Interviewer: The target is an X8 domain-containing protein from Artemisia annua, possibly just one domain of it: MIIEQDKRWCVSRSQTPASKLQQVLDNVCARLDCKEILPGGSCYAPNNYINHGSYAIDLDYRVNNVCDASYATITNKDPSFETCVYP

The starting binder is a nanobody, numbered sequentially rather than by an antibody scheme: QVQLVETGGGLVQAGGSLRLSCAASGNTFSSYIMGWYRQAPGKQRELVAAILPAGATYYADSVQGRFTISRDNAKNAVYLQMNSLTPEDTAVYFCNADIRSDSGDDGGEEYWGQGTQVTVSS

Folding the sequences together gives this model.
Amino acid sequence: MIIEQDKRWCVSRSQTPASKLQQVLDNVCARLDCKEILPGGSCYAPNNYINHGSYAIDLDYRVNNVCDASYATITNKDPSFETCVYP
Amino acid sequence: QVQLVETGGGLVQAGGSLRLSCAASGNTFSSYIMGWYRQAPGKQRELVAAILPAGATYYADSVQGRFTISRDNAKNAVYLQMNSLTPEDTAVYFCNADIRSDSGDDGGEEYWGQGTQVTVSS
């Protein structure tokens, strides 16, 4: 079987609590550029923890190669959607 | 429910300064993403500055180095200090408060003030 792309992303698990995603957002967005998940940004909508948390998790994964399996998971399916392009 | 009231707008000469204030009502102010947006006639509303609950700040390129956003959680207030104003800064400035939904299917809640006019004359 041929895999169509080799790139990986790190995104939130569906059951990760909002309180955990808030902690992740606070940590990542203090260190890395989260403008895309602010109002007016290409990844802002929908304004919920799973979407914004997954973006921040993937940003940290792209920059620092960090993907913590306790709240996130690696995927080879591009999570980008509409105007939102995941790094 | 959150209500936002902006004050501090007005007429100012180019090169001048203004300080905008936004008073927020309601609980849990410290957990909101707060922001200032502006809309000039015939243009789309654009982000000017945002401040996250943990204190990280973001600025539009056009205002970087001239504007400063800050928050005072004890007073439920957010501020925008605007220095070195130019006529291109003329717009209605809106305060925004943003709360994320913890549902994966929904967006959260956005609250907007009524806006305050800033006019910079040449």

How does it sit?

Designer: The binder's CDR2 lies against the target's helical Asp26 and Cys29 and the loop from Asp33 to Leu38. Framework Tyr37 holds target Pro39, while CDR3 runs along target Tyr44, Asn47, Asn48, Tyr49 and His52, making many backbone hydrogen bonds. All structures and outcomes here are computed, not measured.

Interviewer: Should I expect Leu52→Phe with Ala54→Leu to boost binding?

Designer: Yes, a large boost is predicted, and this becomes the template. In CDR2, Phe52 keeps the contact with target Cys29 and also reaches Leu38. Where Ala54 met only target Asp26, Leu54 lies along Gln22, Gln23 and Asp26, and its backbone hydrogen-bonds to Asp26. Larger nonpolar side chains plausibly cover more surface, outweighing the backbone hydrogen bonds that binder Tyr58 loses.

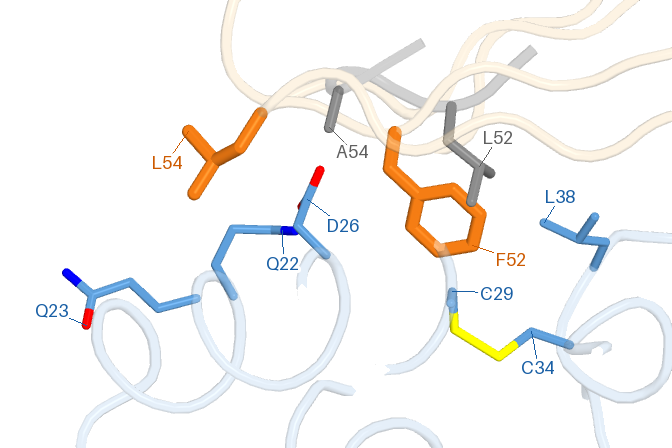
Leu52→Phe and Ala54→Leu near target Gln22, Asp26, Cys29 and Leu38, with old side chains gray, new ones orange and target residues blue. In every panel, a dashed line is a polar contact in that particular model; only those that persist from model to model count as bonds in the text.

Interviewer: Does Ser31→Met with Tyr58→Phe push affinity up or down?

Designer: Down, in the prediction. CDR1 position 31 makes no lasting contact either way. In CDR2, Tyr58 rests on target Lys35 and Leu38, but Phe58 keeps only Lys35. The missing hydroxyl may matter, though the substitutions aren't separated.

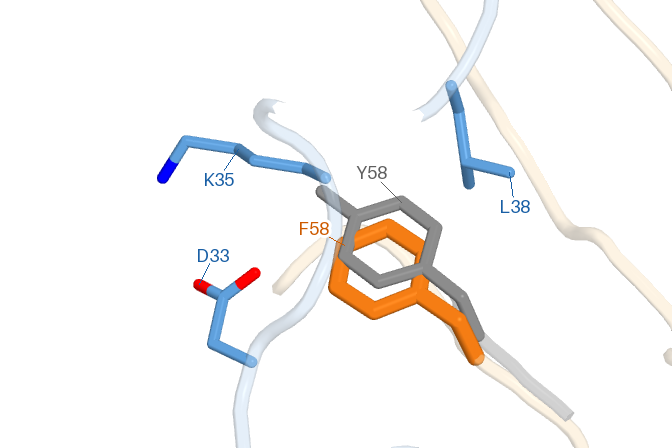
Tyr58→Phe beside target Asp33, Lys35 and Leu38.

Interviewer: Is the design with Tyr58→His, Asp98→Val and Arg100→Leu worse at binding than the template?

Designer: No, it's predicted to be better, and it becomes the template. In CDR3, Val98 gives up the aspartate's hydrogen bonds to target Tyr44 and Asn47 but still sits against Pro39 and Tyr44. Leu100 loses the arginine's bonds to target Gln22 and His52 and nestles among Asn47, Asn48, Tyr49 and His52. His58 only grazes the target. Burying a charge is costly, so nonpolar replacements may suit these ring-lined spots despite the lost bonds.

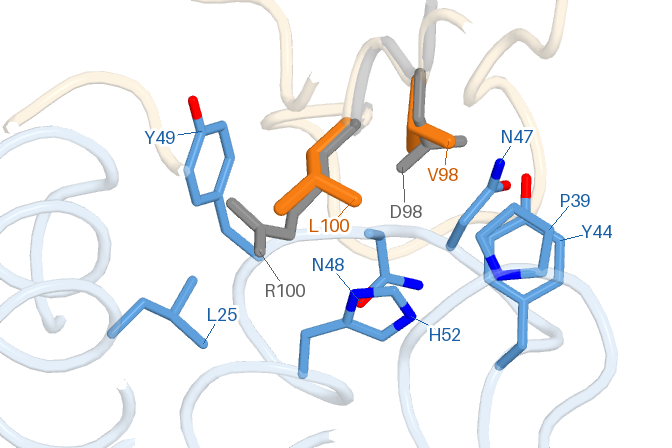
Arg100→Leu and Asp98→Val among target Pro39, Tyr44, Asn47, Tyr49 and His52.

Interviewer: How's binding affected by Pro53→Asn with Leu54→Tyr?

Designer: Negatively, according to the model. Asn53 adds a hydrogen bond to target Gln22, which the proline already touched, and Tyr54 adds Gln22 to the leucine's contacts. Those gains don't explain a decline. Perhaps proline's rigidity helps shape CDR2.

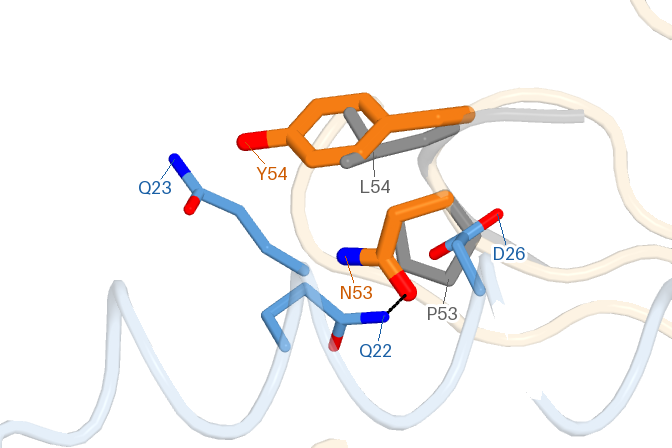
Leu54→Tyr and Pro53→Asn beside target Gln22, Gln23 and Asp26.

Interviewer: How should Leu100→Ile with Gly108→Met rank against the template?

Designer: Far below it in predicted binding. Ile100 keeps target Asn48 and Tyr49 but loses Asn47 and His52. Met108 presses on target Tyr44 and Asn47, where glycine only brushed Asn47, and binder Asp105 loses its backbone bond to target Asn48. A side chain at 108 may disturb the path of CDR3.

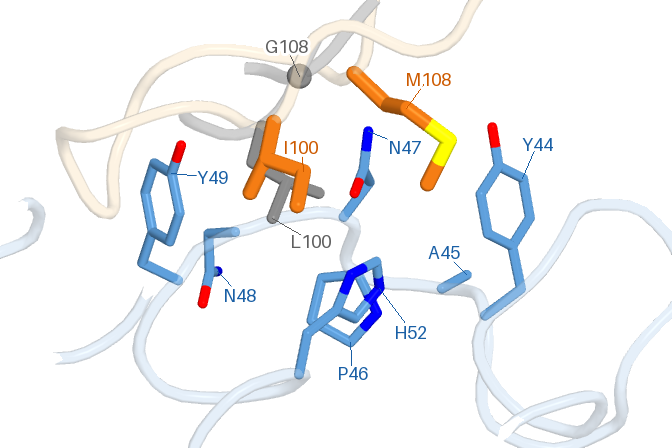
Leu100→Ile and Gly108→Met near target Tyr44, Asn47, Asn48, Tyr49 and His52.

Interviewer: Hypothetically, would Gly108→Asp with Glu110→Arg make binding worse or better?

Designer: Much worse, the model suggests. Glu110 lies against target Tyr44 and hydrogen-bonds to it, whereas Arg110 finds no stable partner. Asp108, like the glycine, hardly meets target Asn47. Leaving Tyr44 is a plausible cost, as is losing glycine's flexibility.

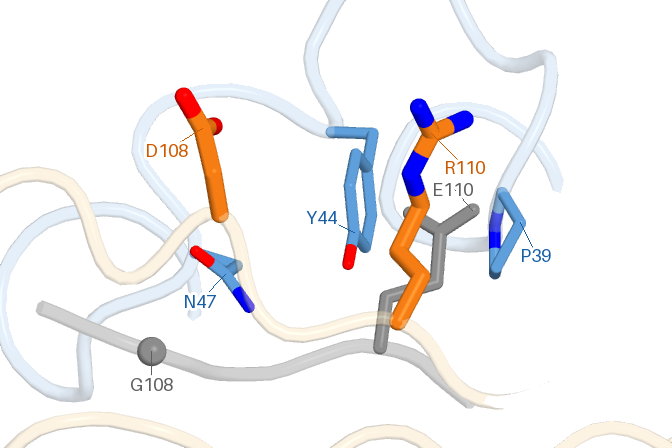
Glu110→Arg and Gly108→Asp near target Pro39, Tyr44 and Asn47.

Interviewer: Should I expect a boost from Phe52→Leu with Asp106→Asn?

Designer: No, expect no real change, so the template stays. Leu52 lets go of target Leu38 but touches Leu25 and Asp26 as well as Cys29. CDR3 position 106 rests on target Pro46 with or without its charge. Leucine seems an adequate alternative at 52, which hints that Leu54 supplied much of the earlier gain.

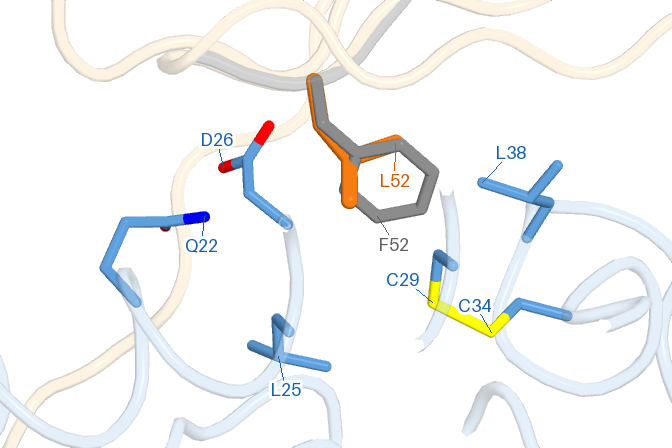
Phe52→Leu among target Leu25, Asp26, Cys29 and Leu38.

Interviewer: What's your opinion on Ala56→Ser with Ile99→Pro: affinity up or down?

Designer: Sharply down, as modelled. In CDR2, Ser56 keeps the alanine's contacts with target Asp26 and Ala30 and adds a hydrogen bond to the Asp26 backbone. Position 99 only skims target Asn47 before and after, while binder Phe52 loses target Leu38. That hardly accounts for so large a drop. Proline lacks a backbone NH and restricts the chain, so it may strain CDR3.

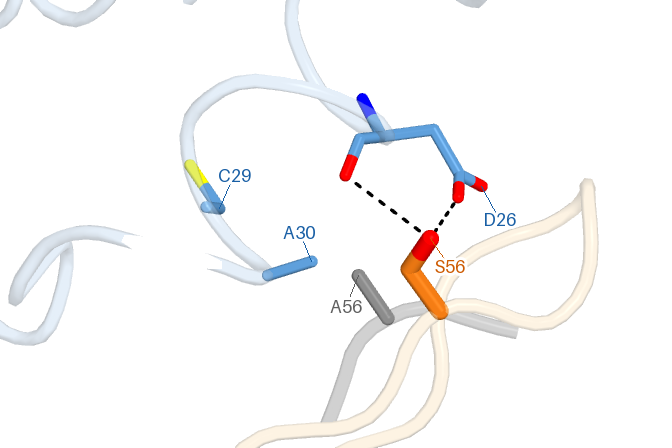
Ala56→Ser beside target Asp26, Cys29 and Ala30.

Interviewer: Is a design with Ala56→Tyr, Ser101→Met and Gly104→Lys a worse binder than the template?

Designer: Yes, far worse by prediction. Tyr56 reaches target Cys29 and Leu32, but its backbone bond to Asp26 goes, as does that of binder Gly55. In CDR3, Met101 retains the serine's backbone bond to target Tyr49 but loses Asn47 and Asn48. Lys104 gains a backbone bond to target Asn48 and touches Ile50. The added bulk may loosen the close backbone fit of both loops.

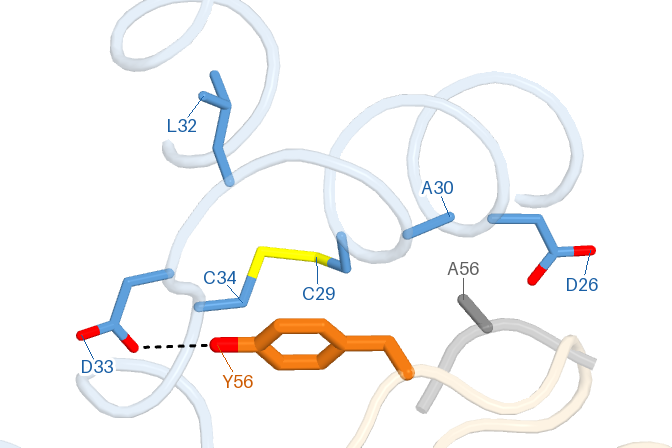
Ala56→Tyr near target Asp26, Cys29, Ala30 and Leu32.

Interviewer: How's binding affected by Leu54→Tyr together with Leu100→Ile?

Designer: It isn't, really, in the model. Tyr54 again adds target Gln22, and Ile100 again loses Asn47 and His52, while binder Ile99 and Glu109 gain backbone bonds to target Asn47. Unless the effects cancel, both substitutions are tolerated. That points to Pro53→Asn and Gly108→Met as the likelier causes of those earlier declines.

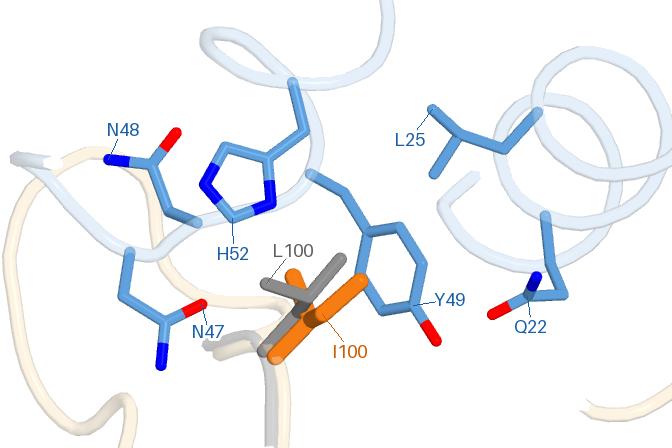
Leu100→Ile among target Asn47, Asn48, Tyr49 and His52.

Interviewer: Where should Ile33→Asp, Phe52→Trp and Leu100→Pro together rank?

Designer: Level with the template in predicted binding, and they aren't kept. In CDR1, Asp33 loses the isoleucine's faint contact with target Leu38. Trp52 covers target Cys29 and Leu38 and adds Cys34, while Pro100 holds only Asn48 and Tyr49. The larger ring may offset losses elsewhere, or all these positions may simply be forgiving.

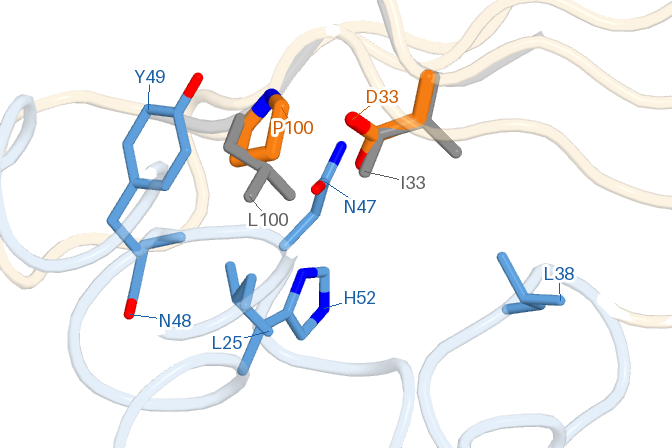
Leu100→Pro and Ile33→Asp with target Leu38, Asn48, Tyr49 and His52.

Interviewer: Would Phe52→His with Gly104→Leu make it a worse binder or a better one?

Designer: Worse, by the calculation. The binder's new histidine keeps target Cys29 but misses Leu38. Leu104 touches target Ile50, where glycine only grazed Asn48, and the CDR3 backbone bonds rearrange. Leucine at 52 also missed Leu38 without apparent harm, so histidine's polarity or the lost glycine is a better suspect.

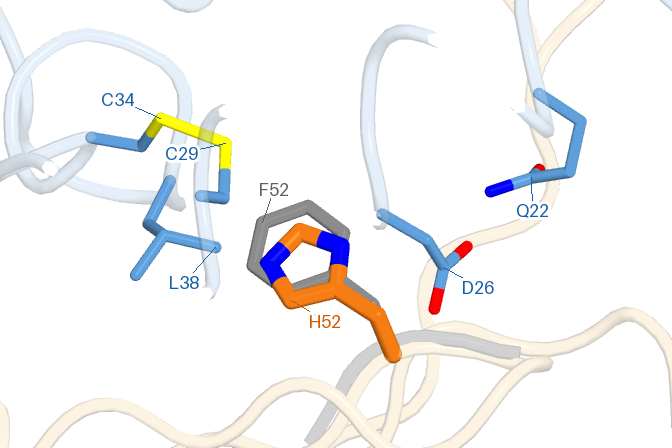
Phe52→His near target Cys29, Cys34 and Leu38.

Interviewer: Should I expect Phe52→Arg, Pro53→Arg and Gly55→Arg to boost binding?

Designer: No, expect a decline. Arg52 leaves target Cys29 and hydrogen-bonds to the target's His52 and Ile37 backbone. Arg53 forms a salt bridge with target Asp26, but Arg55 loses the glycine's backbone bond to that residue. The binder shifts, and its Tyr37 releases target Pro39. The new polar contacts apparently don't make up for the disrupted fit.

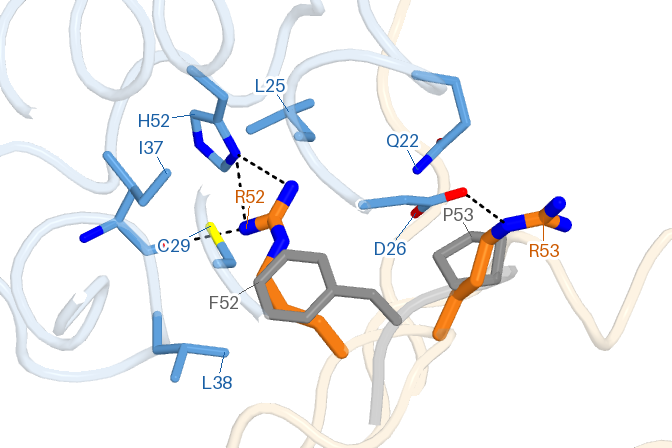
Phe52→Arg and Pro53→Arg near target Gln22, Asp26, Ile37, Leu38 and His52.

Interviewer: Does affinity go up or down with Ala56→Trp and Val98→Phe?

Designer: Down, and the predicted fall is large. Trp56 gains a hydrogen bond to the backbone of target Cys29 but loses the alanine's bond to Asp26. Phe98 extends beyond target Pro39 and Tyr44 to Leu38, Asn47 and His52, while binder Phe52 loses target Cys29. More contact needn't mean a better fit, and either ring may crowd its site.

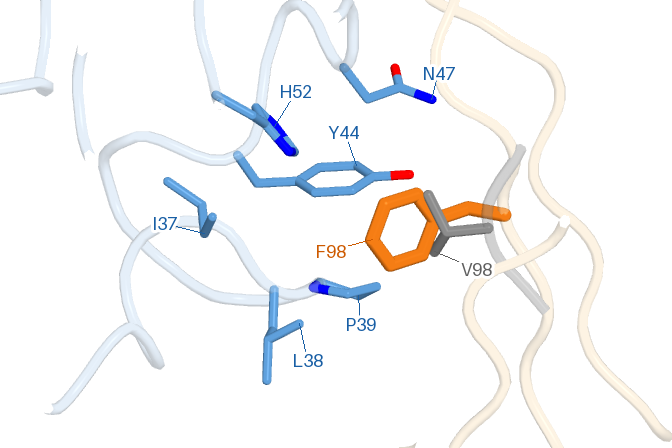
Val98→Phe among target Leu38, Pro39, Tyr44, Asn47 and His52.

Interviewer: Is the design with Ile33→Thr and Glu110→Leu worse at binding than the template?

Designer: No, it's predicted to bind better, and it takes over as the template. Thr33, like isoleucine, scarcely reaches target Leu38. Leu110 trades the glutamate's hydrogen bond to target Tyr44 for nonpolar contact with both Pro39 and Tyr44, while binder Trp112 leaves Pro39. Leucine against those rings seems the likelier source of the gain, though it isn't tested alone.

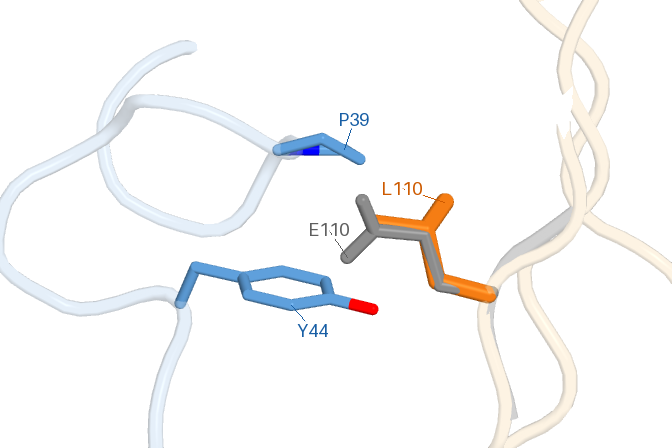
Glu110→Leu beside target Pro39 and Tyr44.

Interviewer: How's binding affected by Phe52→Val with Leu110→Lys?

Designer: Very negatively, the prediction says. Val52 touches only target Asp26, giving up Cys29 and Leu38, and binder Leu54 and Gly55 lose their backbone bonds to Asp26. Lys110 still lies on target Pro39 and Tyr44 but brings a charge to that patch. Valine is probably too short to support CDR2, and the lysine may add to the cost.

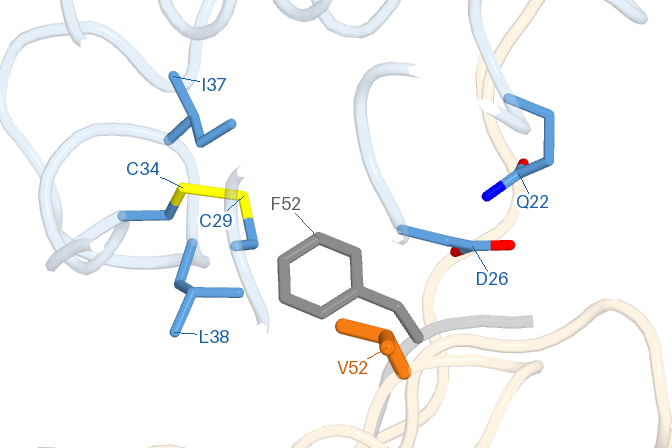
Phe52→Val near target Asp26, Cys29 and Leu38.

Interviewer: Which design comes out best overall?

Designer: The one carrying Ile33→Thr, Leu52→Phe, Ala54→Leu, Tyr58→His, Asp98→Val, Arg100→Leu and Glu110→Leu. It has a confidently modelled interface and is predicted to bind far better than the start: QVQLVETGGGLVQAGGSLRLSCAASGNTFSSYTMGWYRQAPGKQRELVAAIFPLGATHYADSVQGRFTISRDNAKNAVYLQMNSLTPEDTAVYFCNAVILSDSGDDGGELYWGQGTQVTVSS

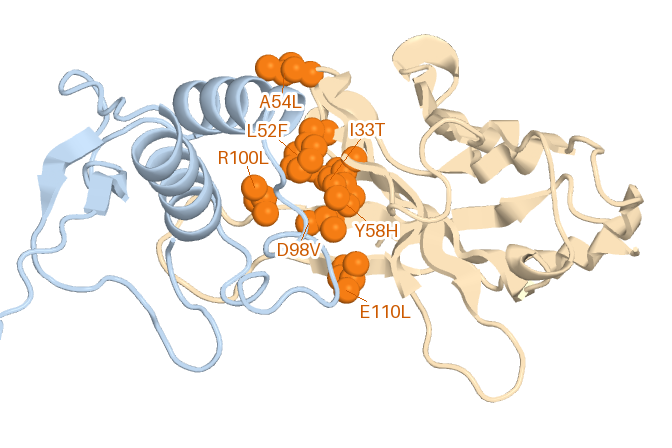
The whole final complex, with the target pale blue, the binder pale orange and side chains that differ from the start as orange spheres.

Interviewer: So what does this target want from a binder?

Designer: The predictions favor well-fitted nonpolar side chains framed by backbone hydrogen bonds, though every inference rests on combined substitutions. In CDR2, they favor Phe52 over target Cys29 and Leu38, with leucine or tryptophan apparently tolerated, and leucine or tyrosine at 54 along the helix. Binder Pro53, Gly55 and Ala56 seem to keep that loop close to target Asp26, with His58 beside target Lys35 and Leu38.

Around target Pro39 and Tyr44, they favor the binder's Tyr37, Val98 and Leu110. Binder Leu100 suits target Tyr49 and His52, while the CDR3 backbone bonds to target Asn47, Asn48 and Tyr49, probably helped by binder Ser101, Gly104 and Gly108.

The predictions argue against short or polar residues at binder position 52, large rings at 56 or 98, proline at 99, positive charge at 110, and replacing those loop glycines. An extra hydrogen bond or salt bridge seems to offer little if it disturbs the fit.